Mutating a minibinder against an anti-sigma factor antagonist

The target, an anti-sigma factor antagonist from Acidimicrobiia, or possibly one domain of it: MNTHQHPQDRPGDLPIEIDQEQSHTIVRVVGPLDSSTSPTLRDCLAGLLDGGTEDLVVALDSVPFCDSSGLGVLVGAHRRLAHDGGHLAVSRPRPPVRHLLEISGLDRVFDVR

The starting binder, a helical miniprotein of 63 residues: SVDMDEFDREYDKMAKGYKRMLERVEAEGGVSEEEFQRRLKEQKKRNQPFISLLEQLMEELAQ

Co-folded model of the target and the binder:
Amino acid sequence: MNTHQHPQDRPGDLPIEIDQEQSHTIVRVVGPLDSSTSPTLRDCLAGLLDGGTEDLVVALDSVPFCDSSGLGVLVGAHRRLAHDGGHLAVSRPRPPVRHLLEISGLDRVFDVR
Amino acid sequence: SVDMDEFDREYDKMAKGYKRMLERVEAEGGVSEEEFQRRLKEQKKRNQPFISLLEQLMEELAQ
């Protein structure tokens, strides 16, 4: 009785394109961010931050939908970057995601481009 | 310092509130853009617990 989760509860596929130069990184997310896909983004961002990325841009223009799991990933990355003196920007969120940022106040926290 | 379990719980309440707002808008057959923006502002006001935790977190990290 050593786990409460099955190994096959792994994150779903989420295409992610990374354009990285030293401490500056653009992460392009392609597809919906929900509870099945957001762990993939979380793990990707964690690896970049562990590797010393200080300026991170998450491009959301190919994300049609983002639920609370997806926003939680972005908040977590923001918290890590802010703690380490870095910066998080979110680029081109589509209207559904932009509205969620607005009601959460995150549109004033993230650098939204 | 900000309690991250509380942060996550308040986030979930905010997200559920937004989902319920969207469900009501859909049940009404949609609303004007002006009315939709008004309801977004109302949702933001209801999310003050989350916004306060977020402001607290940002203040801690900025200093």

The site is mostly helical. It includes the target's Ser68, Leu71, Val75 and Arg79, and a stretch from Pro95 to Val109 whose hydrophobic residues, Leu100, Ile103 and Leu106, lie among polar ones such as His99 and Ser104. Two binder helices cover it. All structures and binding effects here are computed, not measured in a laboratory. Each step mutates the template, the best design so far.

Step 1. Does F50Y leave the binder better or worse at binding than the template? Result: Far worse, by prediction. The binder's Phe50, in helix 2, rests against the target's Ser104, and with tyrosine there the complex cannot be placed reliably. The only addition is a hydroxyl, which may be crowded or buried without a hydrogen-bond partner.

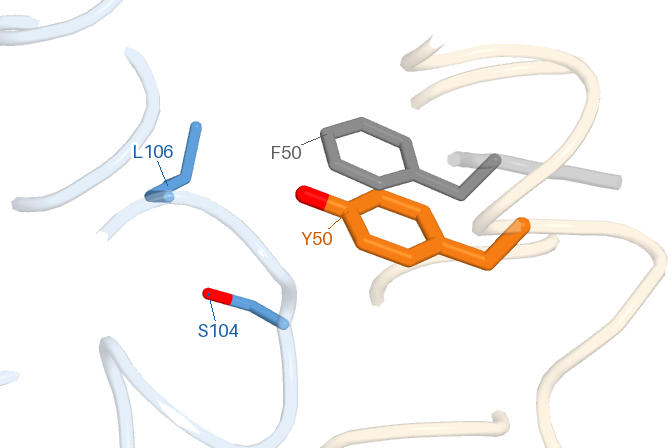
F50Y is shown near the target's Ser104 and Leu106, with the old side chain gray, the new one orange and target residues blue. Throughout, dashed lines are the polar contacts of just the one model drawn; the text counts only contacts that most of the models share.

Step 2. Does M4L+F36Y leave the binder's affinity intact? Result: No, predicted affinity drops sharply. The binder's Met4, in helix 1, has no lasting contact with the target, while Phe36, in helix 2, lies against the target's His99. The variant has no dependable binding geometry. A more polar ring may be unwelcome at 36, but the two mutations cannot be judged separately.

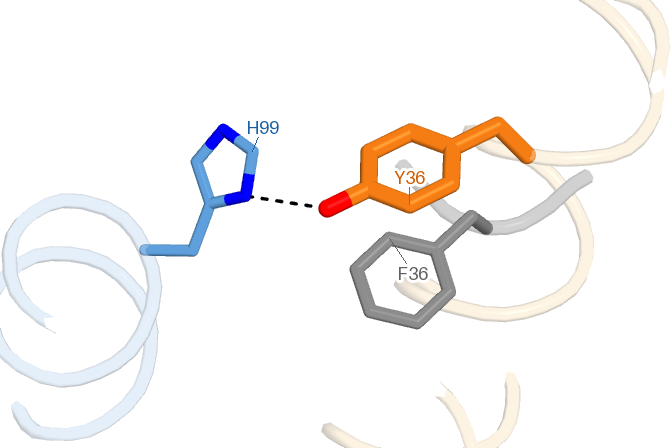
F36Y is shown with the target's His99.

Step 3. Does L40P make the binder–target association less stable? Result: Yes, the modelled association becomes much less stable. The binder's Leu40 sits within helix 2 and leans on the target's His99. Proline lacks the backbone NH that a helix needs, so it probably distorts the helix as well as removing leucine's packing. No convincing complex emerges.

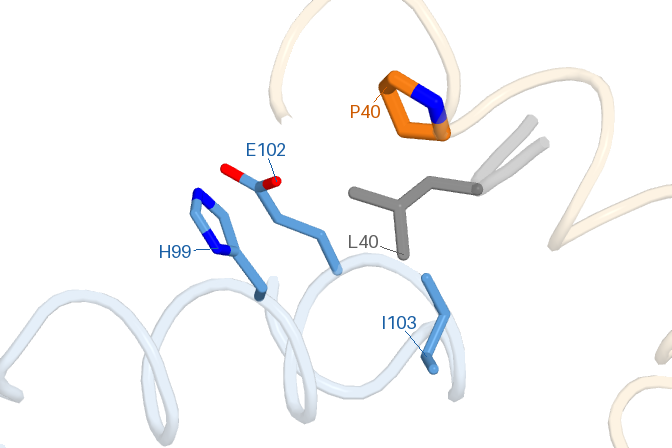
L40P is shown beside the target's His99, Glu102 and Ile103.

Step 4. What is the likely effect of Y18F? Result: Likely a loss in binding. The binder's Tyr18, in helix 1, meets the target's His99, Leu100 and Ile103. Phenylalanine keeps the ring, yet the binder's placement becomes uncertain. This suggests that when position 18 carries a ring, a hydroxyl helps it suit this partly polar patch.

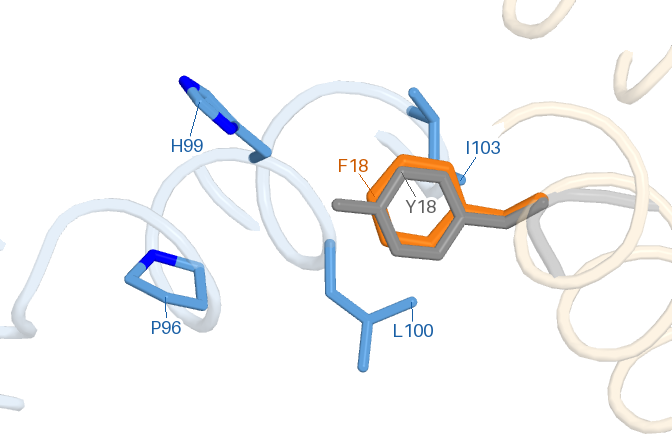
Y18F is shown with the target's Pro96, His99, Leu100 and Ile103, the variant laid onto the earlier design's pose.

Step 5. How does the F36L variant bind compared with the template? Result: It is predicted to bind more tightly. The binder's Phe36 packs against the target's His99, whereas Leu36 only grazes it, so added contact at this position does not explain the gain. A smaller aliphatic side chain may let the helices settle more comfortably. F36L enters the template.

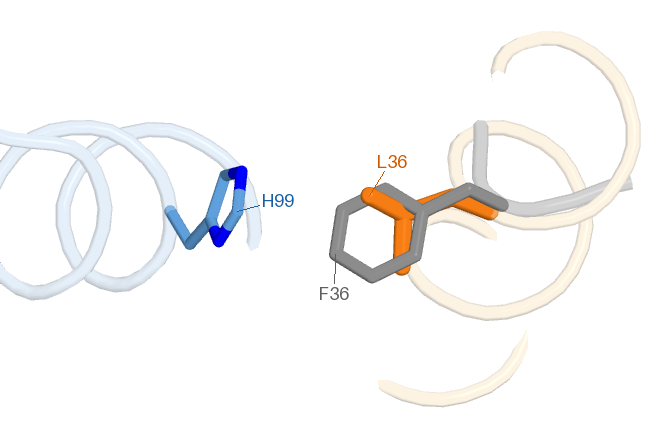
F36L is shown with the target's His99, the old binder laid onto the new pose.

Step 6. What is the net effect on binding of D8E+I51L? Result: A net predicted loss. In helix 1, the binder's Asp8 hydrogen-bonds to the target's Ser68, while the longer Glu8 merely rests against it. In helix 2, Ile51 packs against the target's Ser104, while Leu51 just brushes Ile103 and Ser104. The binder's Asp12 picks up hydrogen bonds to Ser68 and its Phe50 reaches the target's Leu106, apparently without compensating. Either mutation could be responsible, and neither is kept.

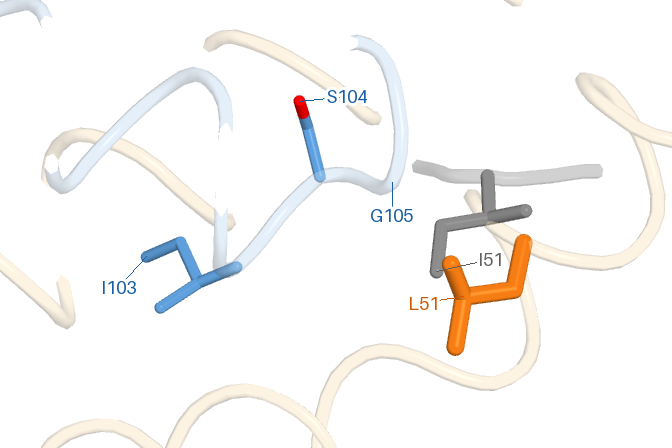
I51L is shown near the target's Ile103, Ser104 and Gly105.

Step 7. Tell me whether L40R leaves binding better or worse than in the template. Result: Much worse, as computed. The binder's Leu40 now touches both His99 and Ile103 of the target, and the arginine variant finds no reliable fit. Arginine suits helices well, so the likelier problem is a long, charged side chain where compact hydrophobic packing is needed.

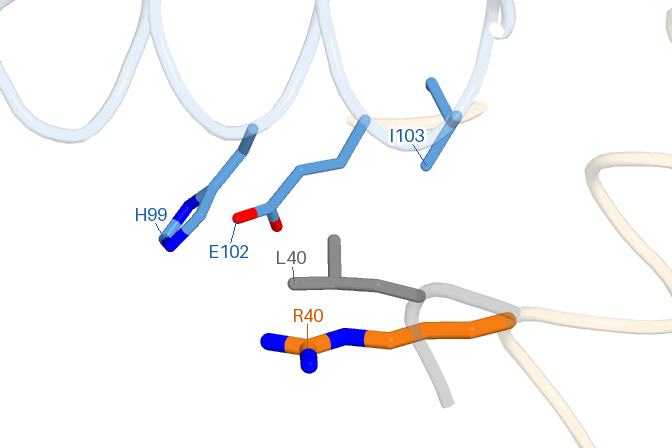
L40R is shown beside the target's His99, Glu102 and Ile103.

Step 8. Does affinity survive M14Q intact? Result: No, predicted affinity falls steeply. The binder's Met14, in helix 1, lies against the target's Ile103 and Ser104. With glutamine, no well-defined complex is modelled. The two side chains are similar in length, which points to polarity as the cause: an amide is costly to bury against isoleucine.

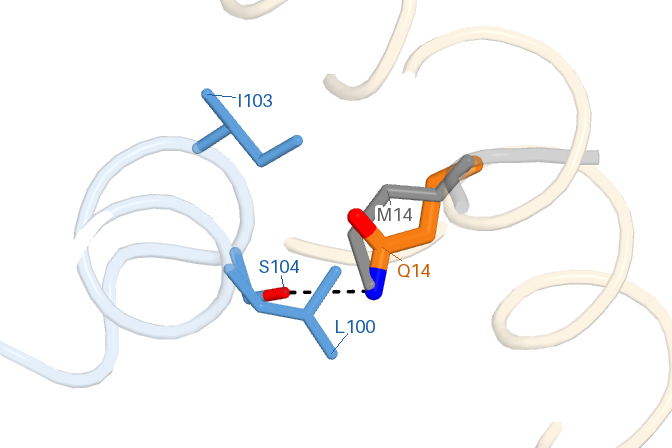
M14Q is shown with the target's Leu100, Ile103 and Ser104.

Step 9. Does L54F+A62M make the association less stable? Result: Yes, it is predicted to be far less stable. In helix 2, the binder's Leu54 touches the target's Leu106, and Phe54 extends that contact to Val75 and Val109. Near the binder's C terminus, a glancing contact from Ala62 to the target's Arg79 becomes an equally faint one from Met62 to His83. These contacts do not explain the loss, though the added bulk at either position might strain the fit. Touching more residues need not mean fitting better.

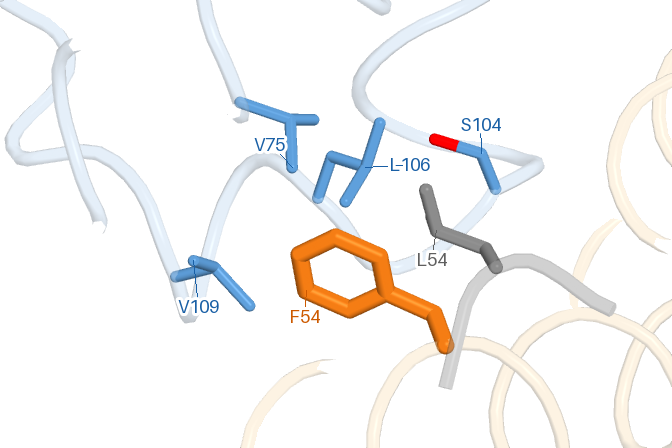
L54F is shown among the target's Val75, Ser104, Leu106 and Val109.

Step 10. What is L40A+I51V likely to do? Result: Likely a large loss in binding. Both mutations trim helix 2 side chains, Leu40 against the target's His99 and Ile103, and Ile51 against its Ser104. The binder no longer has a credible placement. The blame cannot be divided, but every replacement of Leu40 has now come with a large loss, consistent with a need for its hydrophobic bulk.

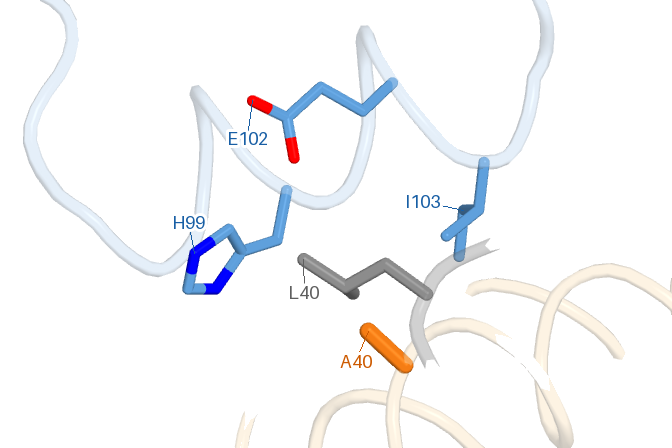
L40A is shown beside the target's His99, Glu102 and Ile103.

Step 11. Describe how the Y18I+Q56E variant binds compared with the template. Result: It binds more tightly in the model. The binder's Ile18 keeps the packing on the target's His99, Leu100 and Ile103, but gives up the Pro96 contact and the hydrogen bond to His99 that Tyr18 makes in this template. Position 56, in helix 2, stays off the target.

Nearby, the binder's Tyr11 and Met14 gain the target's Leu100, and Tyr11 also reaches Cys66. The binder's Met14 and Phe50 leave the target's Ser104, and its Asn47 loses a hydrogen bond to the Ile103 backbone. The smaller residue at 18 may let helix 1 close around Leu100, though this step cannot separate the mutations. Both are carried forward.

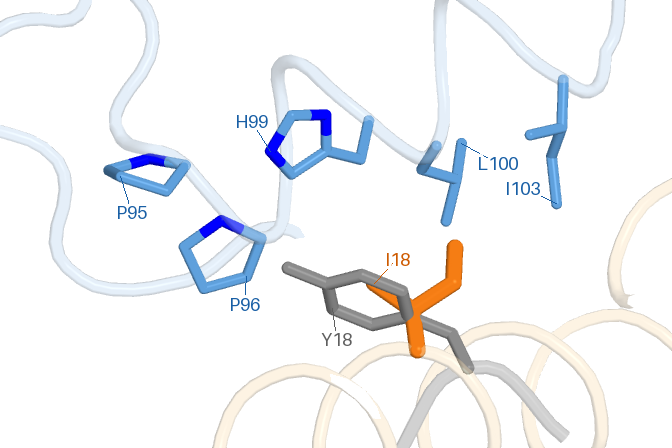
Y18I is shown with the target's Pro95, Pro96, His99, Leu100 and Ile103.

Step 12. What is the net effect of introducing P49K? Result: A net gain in predicted binding. Neither residue at the binder's position 49 makes lasting contact with the target. The proline lies inside helix 2, just before Phe50 and Ile51, so lysine plausibly gives that stretch a more regular helix. P49K joins the template.

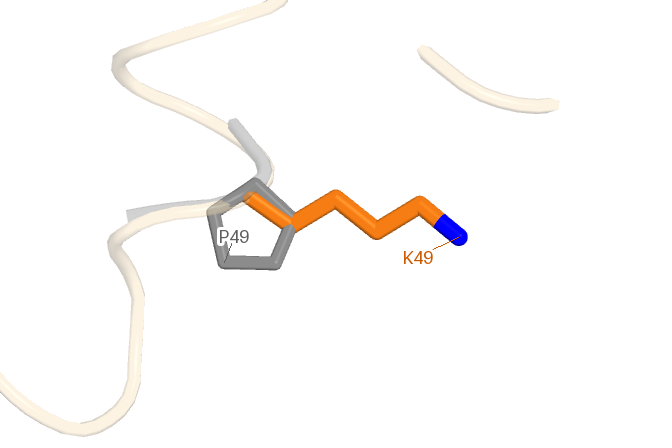
P49K is shown with no target residue close enough to be drawn.

Step 13. Does I18Y leave binding better or worse than in the template? Result: Worse, by prediction. The binder's Tyr18 regains the target's Pro96 and the hydrogen bond to His99, but loses Leu100. The binder's Asn47 recovers its bond to the target's Ile103 backbone, Met14 returns to Ser104 and Met58 reaches Arg79. Meanwhile, the binder's Tyr11 leaves the target's Cys66, and Leu22 leaves Pro95 and Pro96. In this background, helix 1 packing seems to count for more than the restored hydrogen bonds. Ile18 stays.

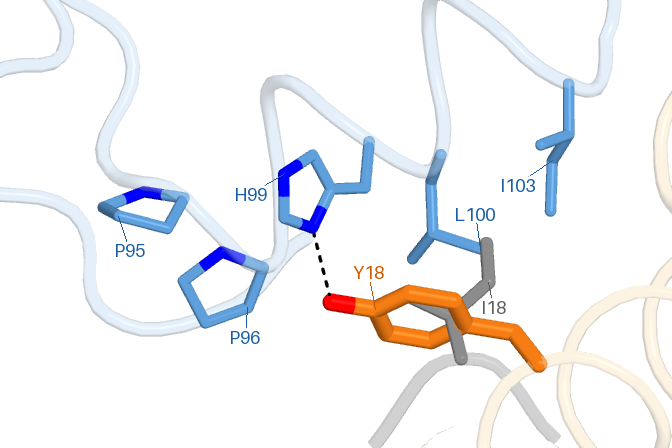
I18Y is shown with the target's Pro95, Pro96, His99, Leu100 and Ile103.

Step 14. Does M21L+R46K leave affinity intact? Result: Predicted affinity actually increases. The binder's position 21, in helix 1, and position 46, in helix 2, make no steady contact with the target before or after, so the interface offers no explanation. Either of these conservative changes might steady the binder's own fold. Both enter the template.

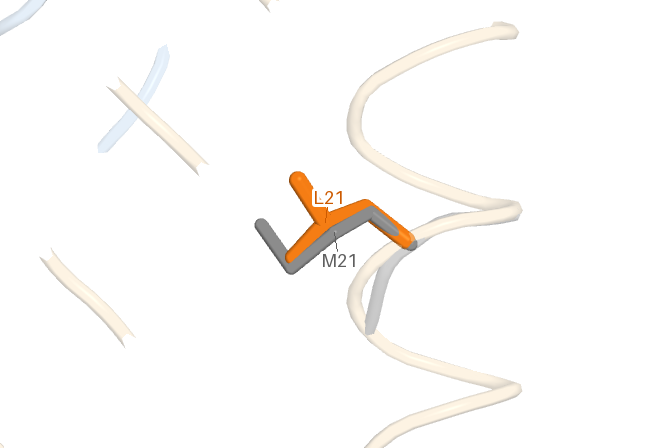
M21L is shown with no target residue near enough to be drawn.

Step 15. Does Y11M+I18Y make the association less stable? Result: No, the computed association becomes more stable. The binder's Tyr11 hydrogen-bonds to the target's Cys66 backbone and touches Asp67, Ser68, Leu71 and Leu100, whereas Met11 keeps only Leu71. At 18, tyrosine retains isoleucine's contacts with the target's His99, Leu100 and Ile103, and adds both packing on Pro96 and a hydrogen bond to its backbone.

The binder also shifts. Its Met4 reaches the target's Arg79, Phe7 moves from Ser68 to Val75, Asp12 replaces Asp8 in bonding to Ser68, and Leu22 leaves Pro95. Since I18Y alone loses ground in step 13, the flexible Met11 may be what lets helix 1 accommodate the ring, although Y11M is never tried alone and the template has also changed at 21 and 46. Both mutations are kept.

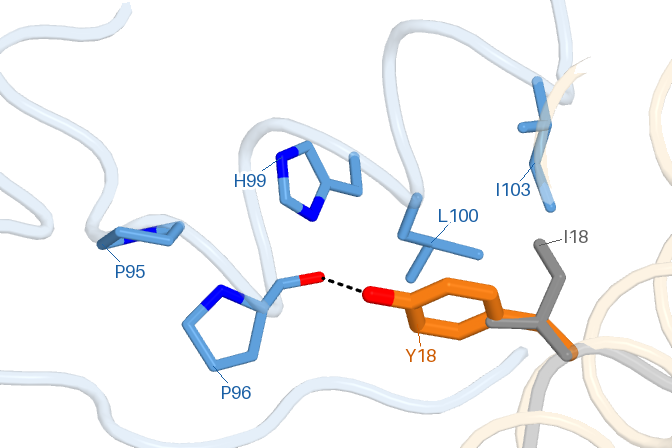
I18Y is shown with the target's Pro95, Pro96, His99, Leu100 and Ile103, the old binder laid onto the new pose.

Step 16. What is the likely effect of I51A? Result: Likely no real change in binding. Ala51 gives up the contact that the binder's Ile51 makes with the target's Ser104. The binder's Gln43 also leaves the target's Ile103, and Met58 leaves His78. These contacts seem dispensable here, which hints that the partner mutations matter more in steps 6 and 10, though those use other substitutions and an earlier template. Ile51 stays.

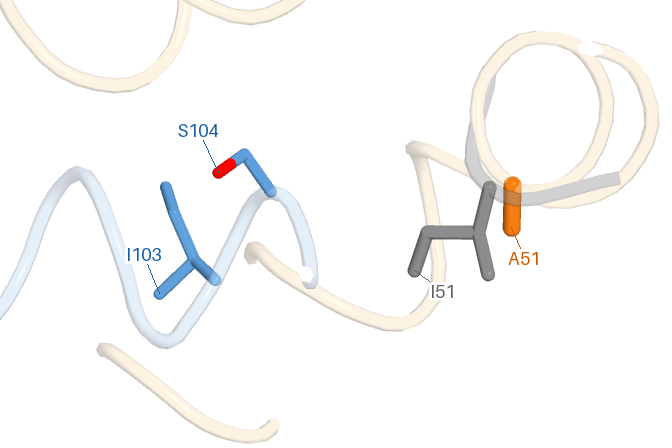
I51A is shown near the target's Ile103 and Ser104.

The best design is the one from step 15. It differs from the start by Y11M+M21L+F36L+R46K+P49K+Q56E, with tyrosine back at 18. It is predicted to bind far better than the starting design, and its interface is modelled with confidence.

The final binder: SVDMDEFDREMDKMAKGYKRLLERVEAEGGVSEEELQRRLKEQKKKNQKFISLLEELMEELAQ

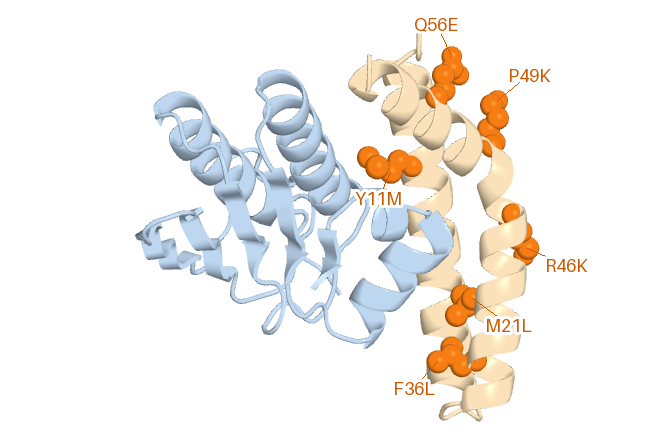
The whole final complex is shown with the target pale blue, the binder pale orange and the side chains that differ from the start as orange spheres.

What does this target want from a binder? The predictions favor hydrophobic cover around its His99, Leu100, Ile103 and Ser104, supplied by the binder's Met14, Leu40 and Phe50 together with position 18. That position does best as isoleucine alongside Tyr11, and tyrosine does well there alongside Met11, so the two are best chosen together.

Further along, the favored design sets Met11 on the target's Leu71, Phe7 on Val75, Leu54 and Met58 around Val109, and Met4, Leu57 and Leu61 along Arg79. The binder's Asp12, Tyr18 and Asn47 provide hydrogen bonds to the target's Ser68 and to the backbones of Pro96 and Ile103, though many of these supporting contacts are never tested singly. Position 51 tolerates alanine, and leucine is preferred to phenylalanine at 36.

The predictions argue against proline within helix 2, glutamine at 14, arginine at 40, tyrosine at 50 and phenylalanine at 18. They also caution against shrinking 40 and 51 together, or enlarging 54 and 62 together.